# Reading a nanobody interface on a DUF327 protein

The target is a DUF327 domain-containing protein from Clostridia, possibly a single domain of it.

Target sequence: MRVSLSPEFGLPKDLLIHKEQSGQKFSEQLNVAEKTHLKYQMDLEFNAINEIGQRLCKKMLLKDLKEYRQRIAEFLKICISQGFSFKENYFQTRYGRSKVLSMIKIVNQKLIDLAQELLLENRDSLKVMALVDEISGLLLDIYA

Starting nanobody: EVQLVESGGGLVQAGGSLRLSCVASGINVGLTFIAWYRQPPGNERDWVATILGSSTRYADSVKGRFTVSRDNAKNTLYLQMNSLEPEDTATYYCWDLDDDIWGQGTLVTVSS

Predicted structure:
């Protein structure tokens, strides 16, 4: 089974093994290396999202909200793809899938609230900062 | 070119219902930050509702009466308006926040 990622963040399909060879340590190391690489890519993207979030807090520009939302959407798409692997362990249950989807819904609600604040004439930078921090915490909870 | 075309407005009696449509082109409504706004006669535009993914937010004045929905196959956003009041009289717009594009608007008049 392949994981579909954006070109910048994708793993090569031939490195994604959805079946383990029986008893082979080499196969286990490849699976570990693939997961470690994915985790590293997710950490880089999380940091990039947070950098845009800090720019939003300082400059409060609508164009930065578009970039912020688009990167979060792509990040969550990757988390859903990794969630297929979780479905084989934890998120194959209806409860596990529902919890992750609920957290994503909360992220989108916070993004709507953030947009509403940025559109106010008297926008409050403390409210923007709080929303950005809440989004960051939710994203960390989803993929960590 | 991004375009938004609202339709479905008209004259309705208080207590009635109406469904507005916002047909989009040049964007995917399922992936775009889109909101409904309304402009009462002689007043500024007021926020009505926003949808992103499966998440929705509503202005307090319309909660429980208005529902936003989406049809991805038709690339269309809907605003179902129930229990309409004369204060809901306005030109209704959809707004693509990501591209800062407004539709032309559709007039809703609620008579007492």
């Amino acid at each position: 089974m392949r994981v579909s990622l954006s070109p910048e963040f994708g793993l090569p399909k031939d490195l994604l093994i959805h079946k383990e060879q029986s008893g082979q340590k080499f196969s286990e190391q490849l699976n570990v290396a693939e997961k470690t690489h994915l985790k590293y890519q997710m950490d880089l993207e999380f940091n990039a999202i947070n950098e845009i979030g800090q720019r939003l807090c300082k400059k409060m520009l609508l164009k930065d909200l578009k970039e912020y939302r688009q990167r979060i959407a792509e990040f969550l798409k990757i988390c859903i793809s990794q969630g297929f692997s979780f479905k084989e362990n934890y998120f194959q249950t209806r409860y596990g899938r529902s919890k992750v989807l609920s957290m994503i819904k909360i992220v989108n609600q916070k993004l709507i609230d953030l947009a509403q604040e940025l559109l106010l004439e008297n926008r409050d930078s403390l409210k923007v900062m709080a929303l950005v921090d809440e989004i960051s915490g939710l994203l960390l909870d989803i993929y960590a | 070119e991004v375009q938004l075309v609202e339709s479905g407005g008209g004259l309705v009696q208080a207590g009635g219902s109406l469904r507005l449509s916002c047909v989009a082109s040049g964007i995917n409504v399922g992936l775009t930050f889109i909101a409904w706004y309304r402009q009462p006669p002689g007043n500024e535009r007021d926020w009505v509702a926003t949808i992103l993914g499966s998440s929705t937010r509503y202005a307090d004045s319309v909660k429980g009466r208005f529902t936003v929905s989406r049809d991805n196959a038709k690339n269309t956003l809907y605003l179902q308006m129930n229990s309409l009041e004369p204060e809901d009289t306005a030109t209704y717009y959809c707004w693509d926040l990501d591209d800062d594009i407004w539709g032309q608007g559709t007039l809703v008049t609620v008579s007492s």

The site is helical, formed by target residues between L62 and Q70 and between K105 and L119. It mixes hydrophobic side chains with polar and charged ones. All structures and binding effects here are model predictions, and experiments might disagree.

Numbering is sequential along each chain, not an antibody scheme. Substituted residues always belong to the binder, and the partners they touch belong to the target. Each variant is built on the running best, initially the starting nanobody.

## 1. L52N + R57M

In CDR2, L52 packs against R69, N108, L111 and I112, while R57 lies against Q109 and I112 and forms a salt bridge with D113. In terms of predicted binding, this pair is a large step backward. No reliable pose emerges, perhaps because hydrophobic packing and a charge pair are removed together.

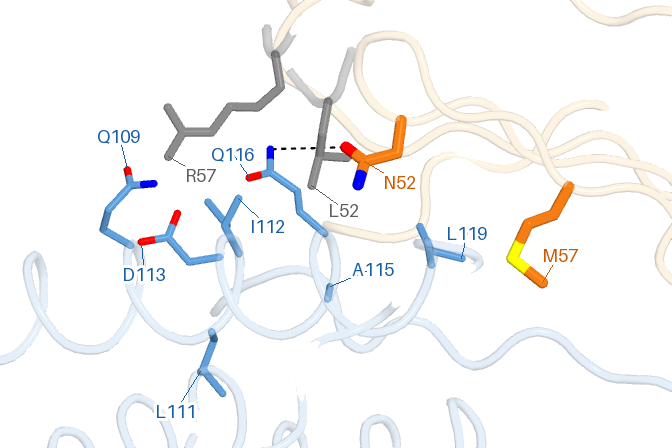
L52N + R57M near target L111, I112 and D113, with old side chains gray, new ones orange and target residues blue. The close-ups each come from a single predicted structure, whose polar contacts are dashed; the text counts only contacts that most of the models share.

## 2. L31Q + S55R

L31 in CDR1 makes a backbone hydrogen bond to R69. S55 in CDR2 hydrogen-bonds to the K105 backbone and touches N108 and Q109. Put simply, the modelled binder sticks far less tightly, and its placement is uncertain. Arginine may be too long for this snug spot and too positive beside K105.

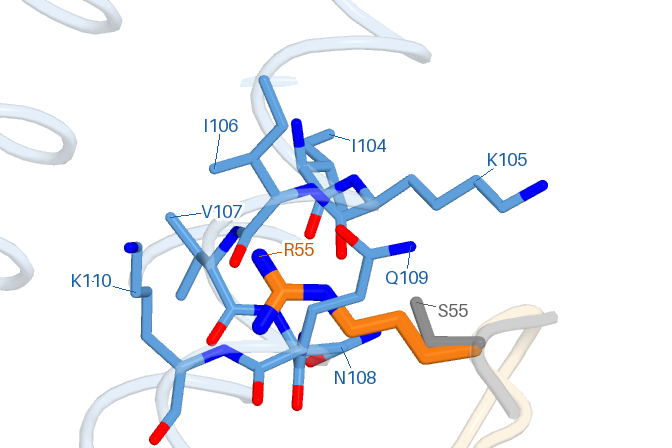
S55R, laid onto the earlier pose, near target K105, N108 and Q109.

## 3. T50D + I51M

T50 in CDR2 rests on I112, while I51 has no consistent partner. Our computation predicts much weaker binding, with no dependable pose. Burying a carboxylate against isoleucine is plausibly costly, though I51M may contribute.

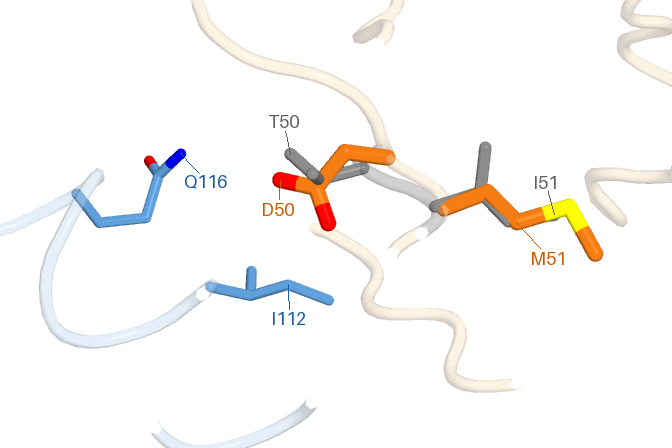
T50D + I51M, laid onto the earlier pose, near target I112 and Q116.

## 4. S55T + R57K + L97V

S55 bonds to the K105 backbone, R57 pairs with D113, and L97 in CDR3 packs against L62. This variant seems to bind more strongly in the model, and it becomes the running best.

T55 now hydrogen-bonds to and packs against N108. K57 keeps the I112 contact and D113 salt bridge, while V97 only grazes L62, L65 and A115. The binder's Y37 gains contact with L119, and its D100 with L62. These conservative changes may let the surfaces settle together better, but none can be credited alone.

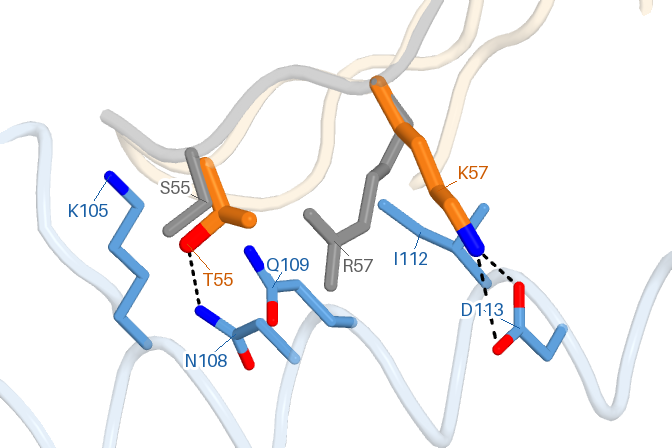
S55T + R57K near target N108, I112 and D113, with the old binder laid onto the new pose.

## 5. T50S + W95Y

T50 touches I112, and W95 in CDR3 covers L62 and L119. The predicted verdict is strongly destabilizing for binding. No trustworthy pose results. Both replacements are smaller, so they may leave hydrophobic surface uncovered.

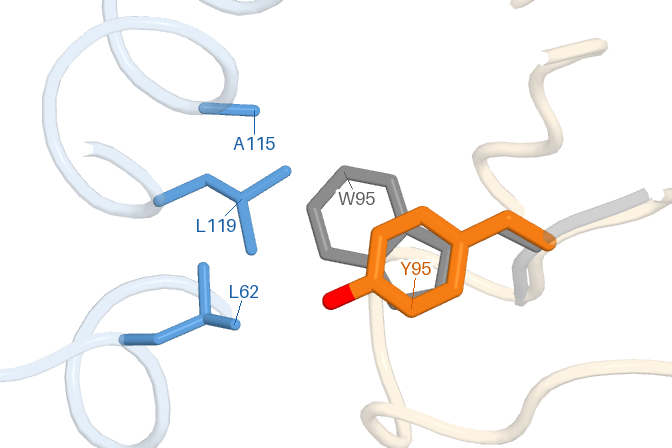
W95Y, laid onto the earlier pose, near target L62, A115 and L119.

## 6. F33I + D99K

F33 in CDR1 packs against R69, L111, I112 and A115, and D99 in CDR3 pairs with K66. For predicted binding, this is a major setback, with no settled placement. Isoleucine lacks the ring's broad face, and the new lysine could repel K66.

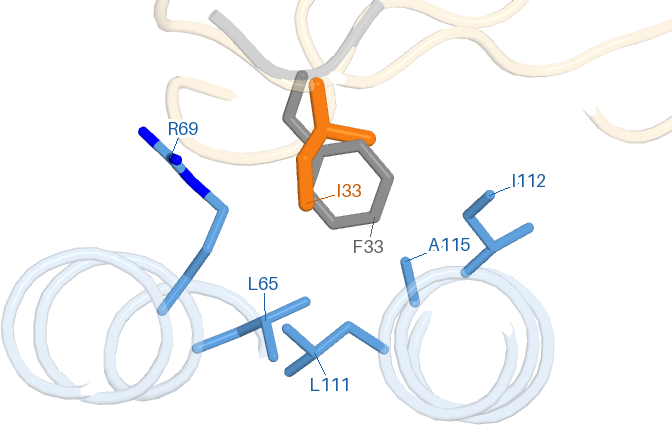
F33I, laid onto the earlier pose, near target R69, I112 and A115.

## 7. T32F + D98E

T32 in CDR1 has no lasting contact. D98 in CDR3 leans on K66 and forms a salt bridge with R69. In short, the binder is expected to hold far less tightly, and its pose is unresolved. Glutamate's extra length may misplace the charge, or phenylalanine may disturb CDR1.

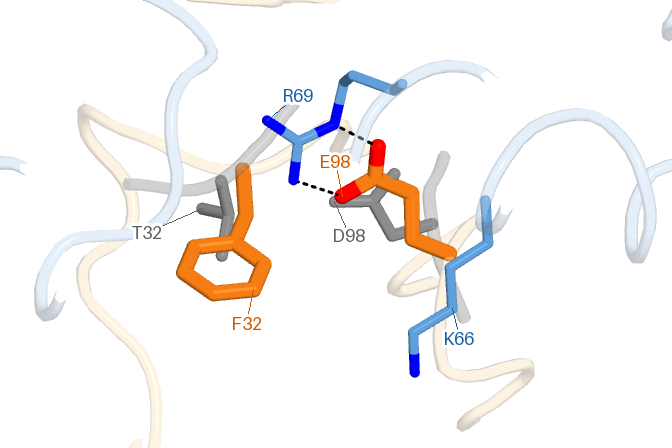
T32F + D98E near target K66 and R69.

## 8. L52Q + K57R

L52 sits against R69, N108, L111 and I112, and K57 touches I112 and pairs with D113. The calculation predicts sharply weakened binding and yields no reliable pose. Arginine already paired with D113 in the starting design, so the polar glutamine is the likelier cause.

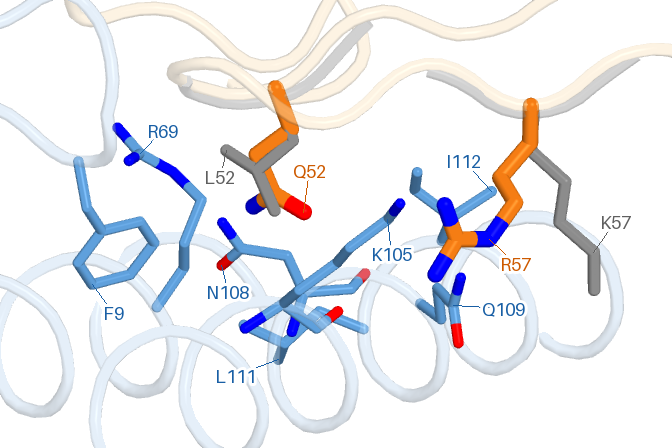
L52Q + K57R, laid onto the earlier pose, near target R69, L111 and I112.

## 9. L31D + G53S

L31 now only brushes G10 and R69, and G53 in CDR2 skims P7, E8 and F9. The modelled variant appears to bind more strongly, so both substitutions are carried forward.

D31 makes a backbone hydrogen bond to R69, and S53 lightly touches N108. A negative charge near R69 may help, although no salt bridge appears and the two effects cannot be separated.

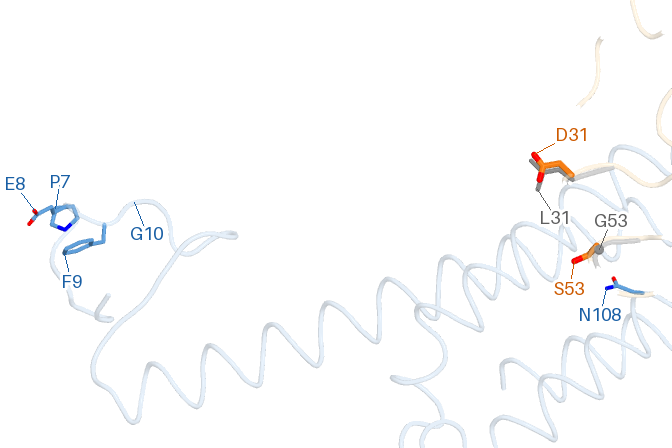
L31D + G53S near target P7, E8, F9, G10 and N108.

## 10. L52F + D99G

L52 lies against the patch around L111 and I112, and D99 pairs with K66. The computed effect on binding is heavily destabilizing, leaving no credible pose. Phenylalanine is hydrophobic but may not fit leucine's space, while glycine removes a charge and could loosen CDR3.

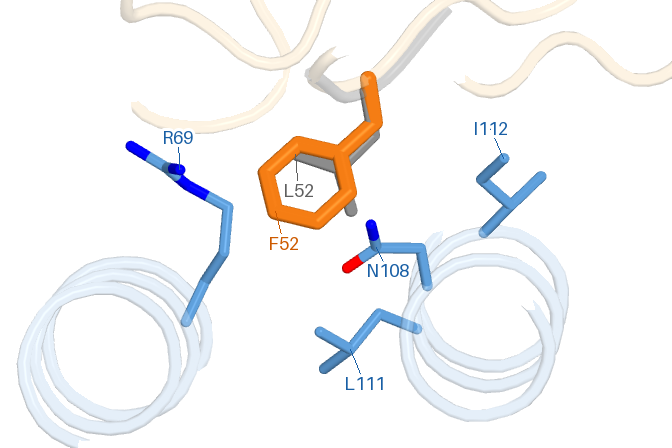
L52F, laid onto the earlier pose, near target R69, N108, L111 and I112.

## 11. T50M + L52Y + W95M

T50 and L52 both contact I112, and W95 spans L62 and L119. In predicted binding, this variant falls far behind the running best.

The pose shifts: M50 meets F9, Q116 and L119, Y52 meets E8 and F9, and M95 hardly reaches L62. The binder's F33 leaves R69, L111 and I112 for L119. Its Y37 hydrogen-bonds to the L119 backbone, and its E44 approaches the like-charged target E121. Larger side chains at 50 and 52 may push the binder off its original patch.

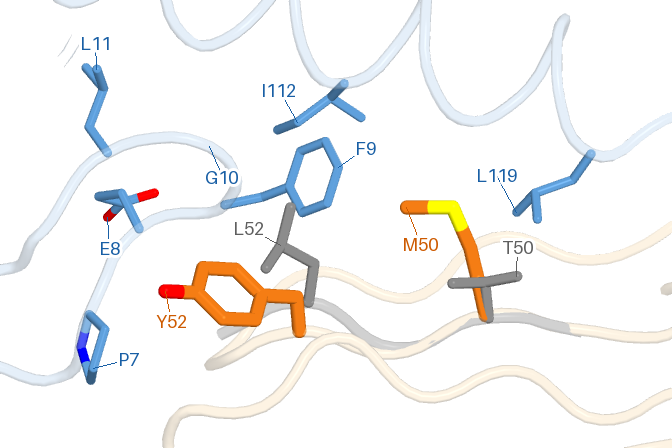
T50M + L52Y near target E8, F9, I112 and L119, with the old binder laid onto the new pose.

## 12. F33D + D100T

F33 covers R69, L111, I112 and A115, while D100 in CDR3 touches L62. Simply put, the predicted grip is much weaker, and no clear pose forms. Aspartate might attract R69, but it probably cannot replace a ring on this largely hydrophobic surface.

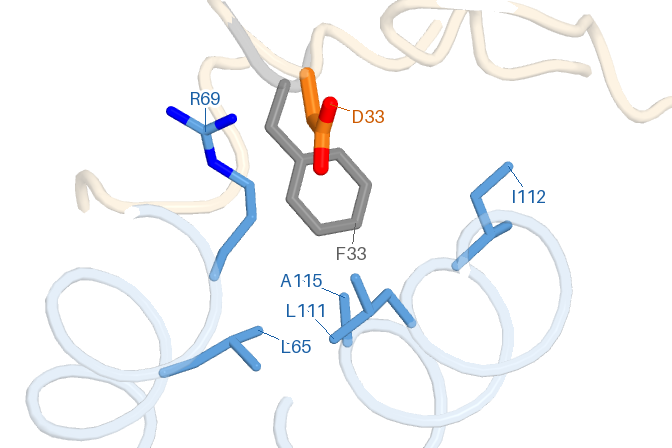
F33D, laid onto the earlier pose, near target R69, L111, I112 and A115.

## 13. T56I + D99T

T56 in CDR2 has no stable partner, and D99 forms the K66 salt bridge. Our computation predicts stronger binding, making this the running best.

Neither I56 nor T99 contacts the target steadily, though the binder's V97 now packs against A115. The contacts do not really explain the gain. They do suggest that the K66 salt bridge is dispensable, so its loss alone is unlikely to explain variants 6 and 10.

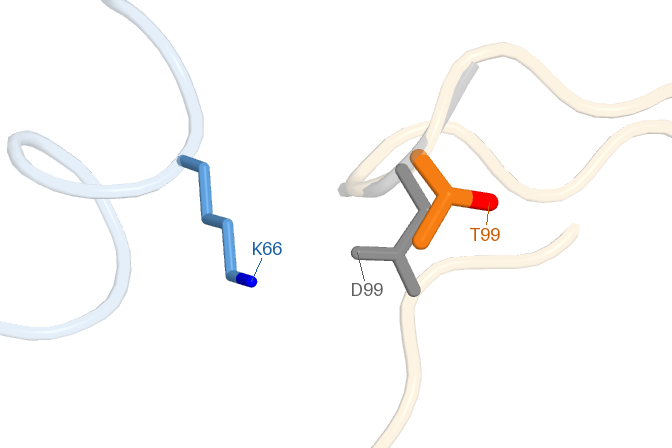
D99T near target K66.

## 14. T55F + K57L

T55 hydrogen-bonds to N108, and K57 touches I112 and pairs with D113. In the model, this variant seems to bind far less strongly, with no assured pose. Neither replacement can make those polar interactions, and phenylalanine may crowd the helix.

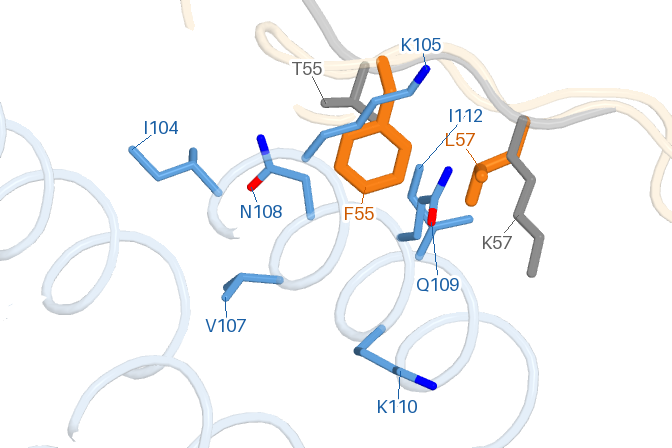
T55F + K57L, laid onto the earlier pose, near target N108, Q109 and I112.

## 15. F33Y + T55Q

F33 packs against R69, I112 and A115, and T55 engages N108. The prediction is a severe destabilization of binding, without a convincing pose. The added hydroxyl may lack room, or glutamine may be too long where serine and threonine fit.

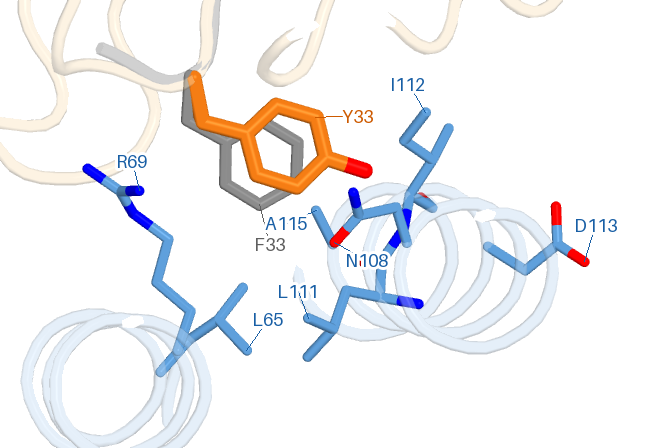
F33Y, laid onto the earlier pose, near target R69, I112 and A115.

## 16. L52Y + D100N

L52 contacts R69, N108, L111 and I112, and D100 rests on L62. In terms of computed binding, this is a large loss, and placement is uncertain. As in variants 10 and 11, an aromatic ring at 52 may be too bulky, although D100N also removes a charge.

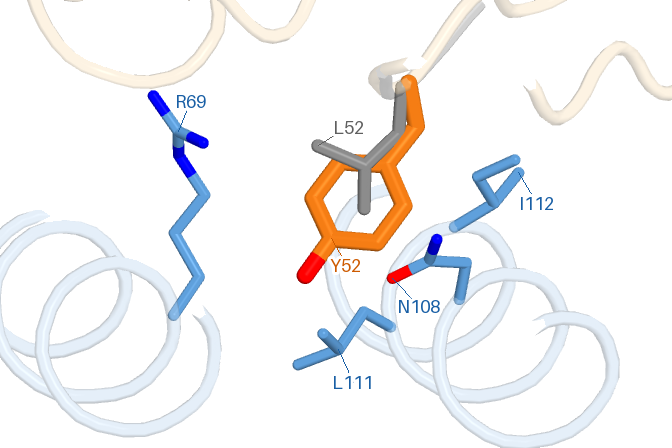
L52Y, laid onto the earlier pose, near target R69, N108, L111 and I112.

## 17. T32L + T50Q

T32 just grazes R69, and T50 sits on I112. Put plainly, the binder is predicted to stick much less tightly, with no dependable pose. Glutamine may overfill threonine's space, though T32L could also alter CDR1.

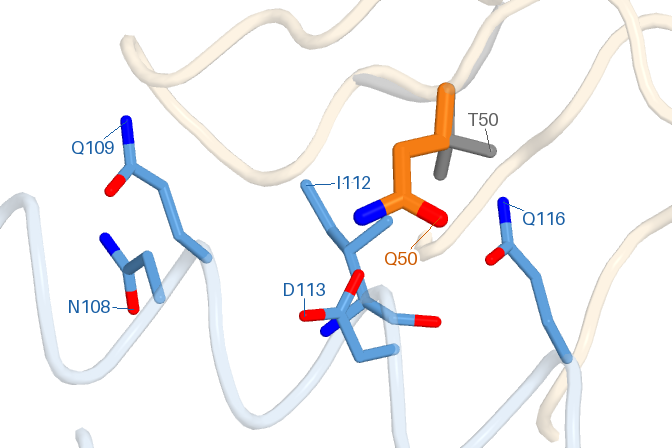
T50Q, laid onto the earlier pose, near target I112 and Q116.

## The resulting design

Variant 13 is the overall best, carrying L31D + G53S + S55T + T56I + R57K + L97V + D99T. It is predicted to bind far better than the starting nanobody, with a confidently modelled interface.

Final sequence: EVQLVESGGGLVQAGGSLRLSCVASGINVGDTFIAWYRQPPGNERDWVATILSSTIKYADSVKGRFTVSRDNAKNTLYLQMNSLEPEDTATYYCWDVDTDIWGQGTLVTVSS

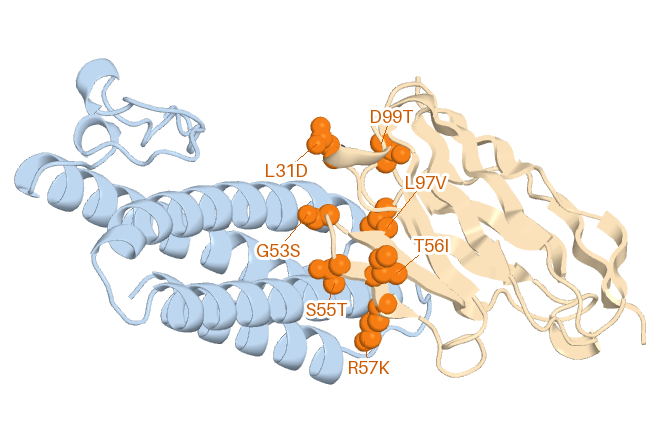
The final complex, with the target pale blue, the binder pale orange and side chains that differ from the start as orange spheres.

## What this target wants

The predictions favor close packing around target I112, supplied by the binder's F33, T50 and L52: an unmodified phenyl ring, a small branched side chain and a medium aliphatic one. Every variant that alters one of these fares much worse, although substitutions always come in combination, so individual roles remain inferences.

Nearby, the binder's W95 covers target L62 and L119, and its V97 meets A115. Framework residues Y37 and W102 add packing on target L119, W47 rests on Q116, and the binder's D100 touches L62.

Around this core, the predictions favor a small hydroxyl side chain at binder position 55 near target N108, a positive charge at 57 facing D113, and aspartate at 98 facing R69. A salt bridge to target K66 appears optional. They argue against charge at binder positions 33 and 50, polar or aromatic replacements at 52, bulk at 55, uncharged replacements at 57 and smaller side chains at 95.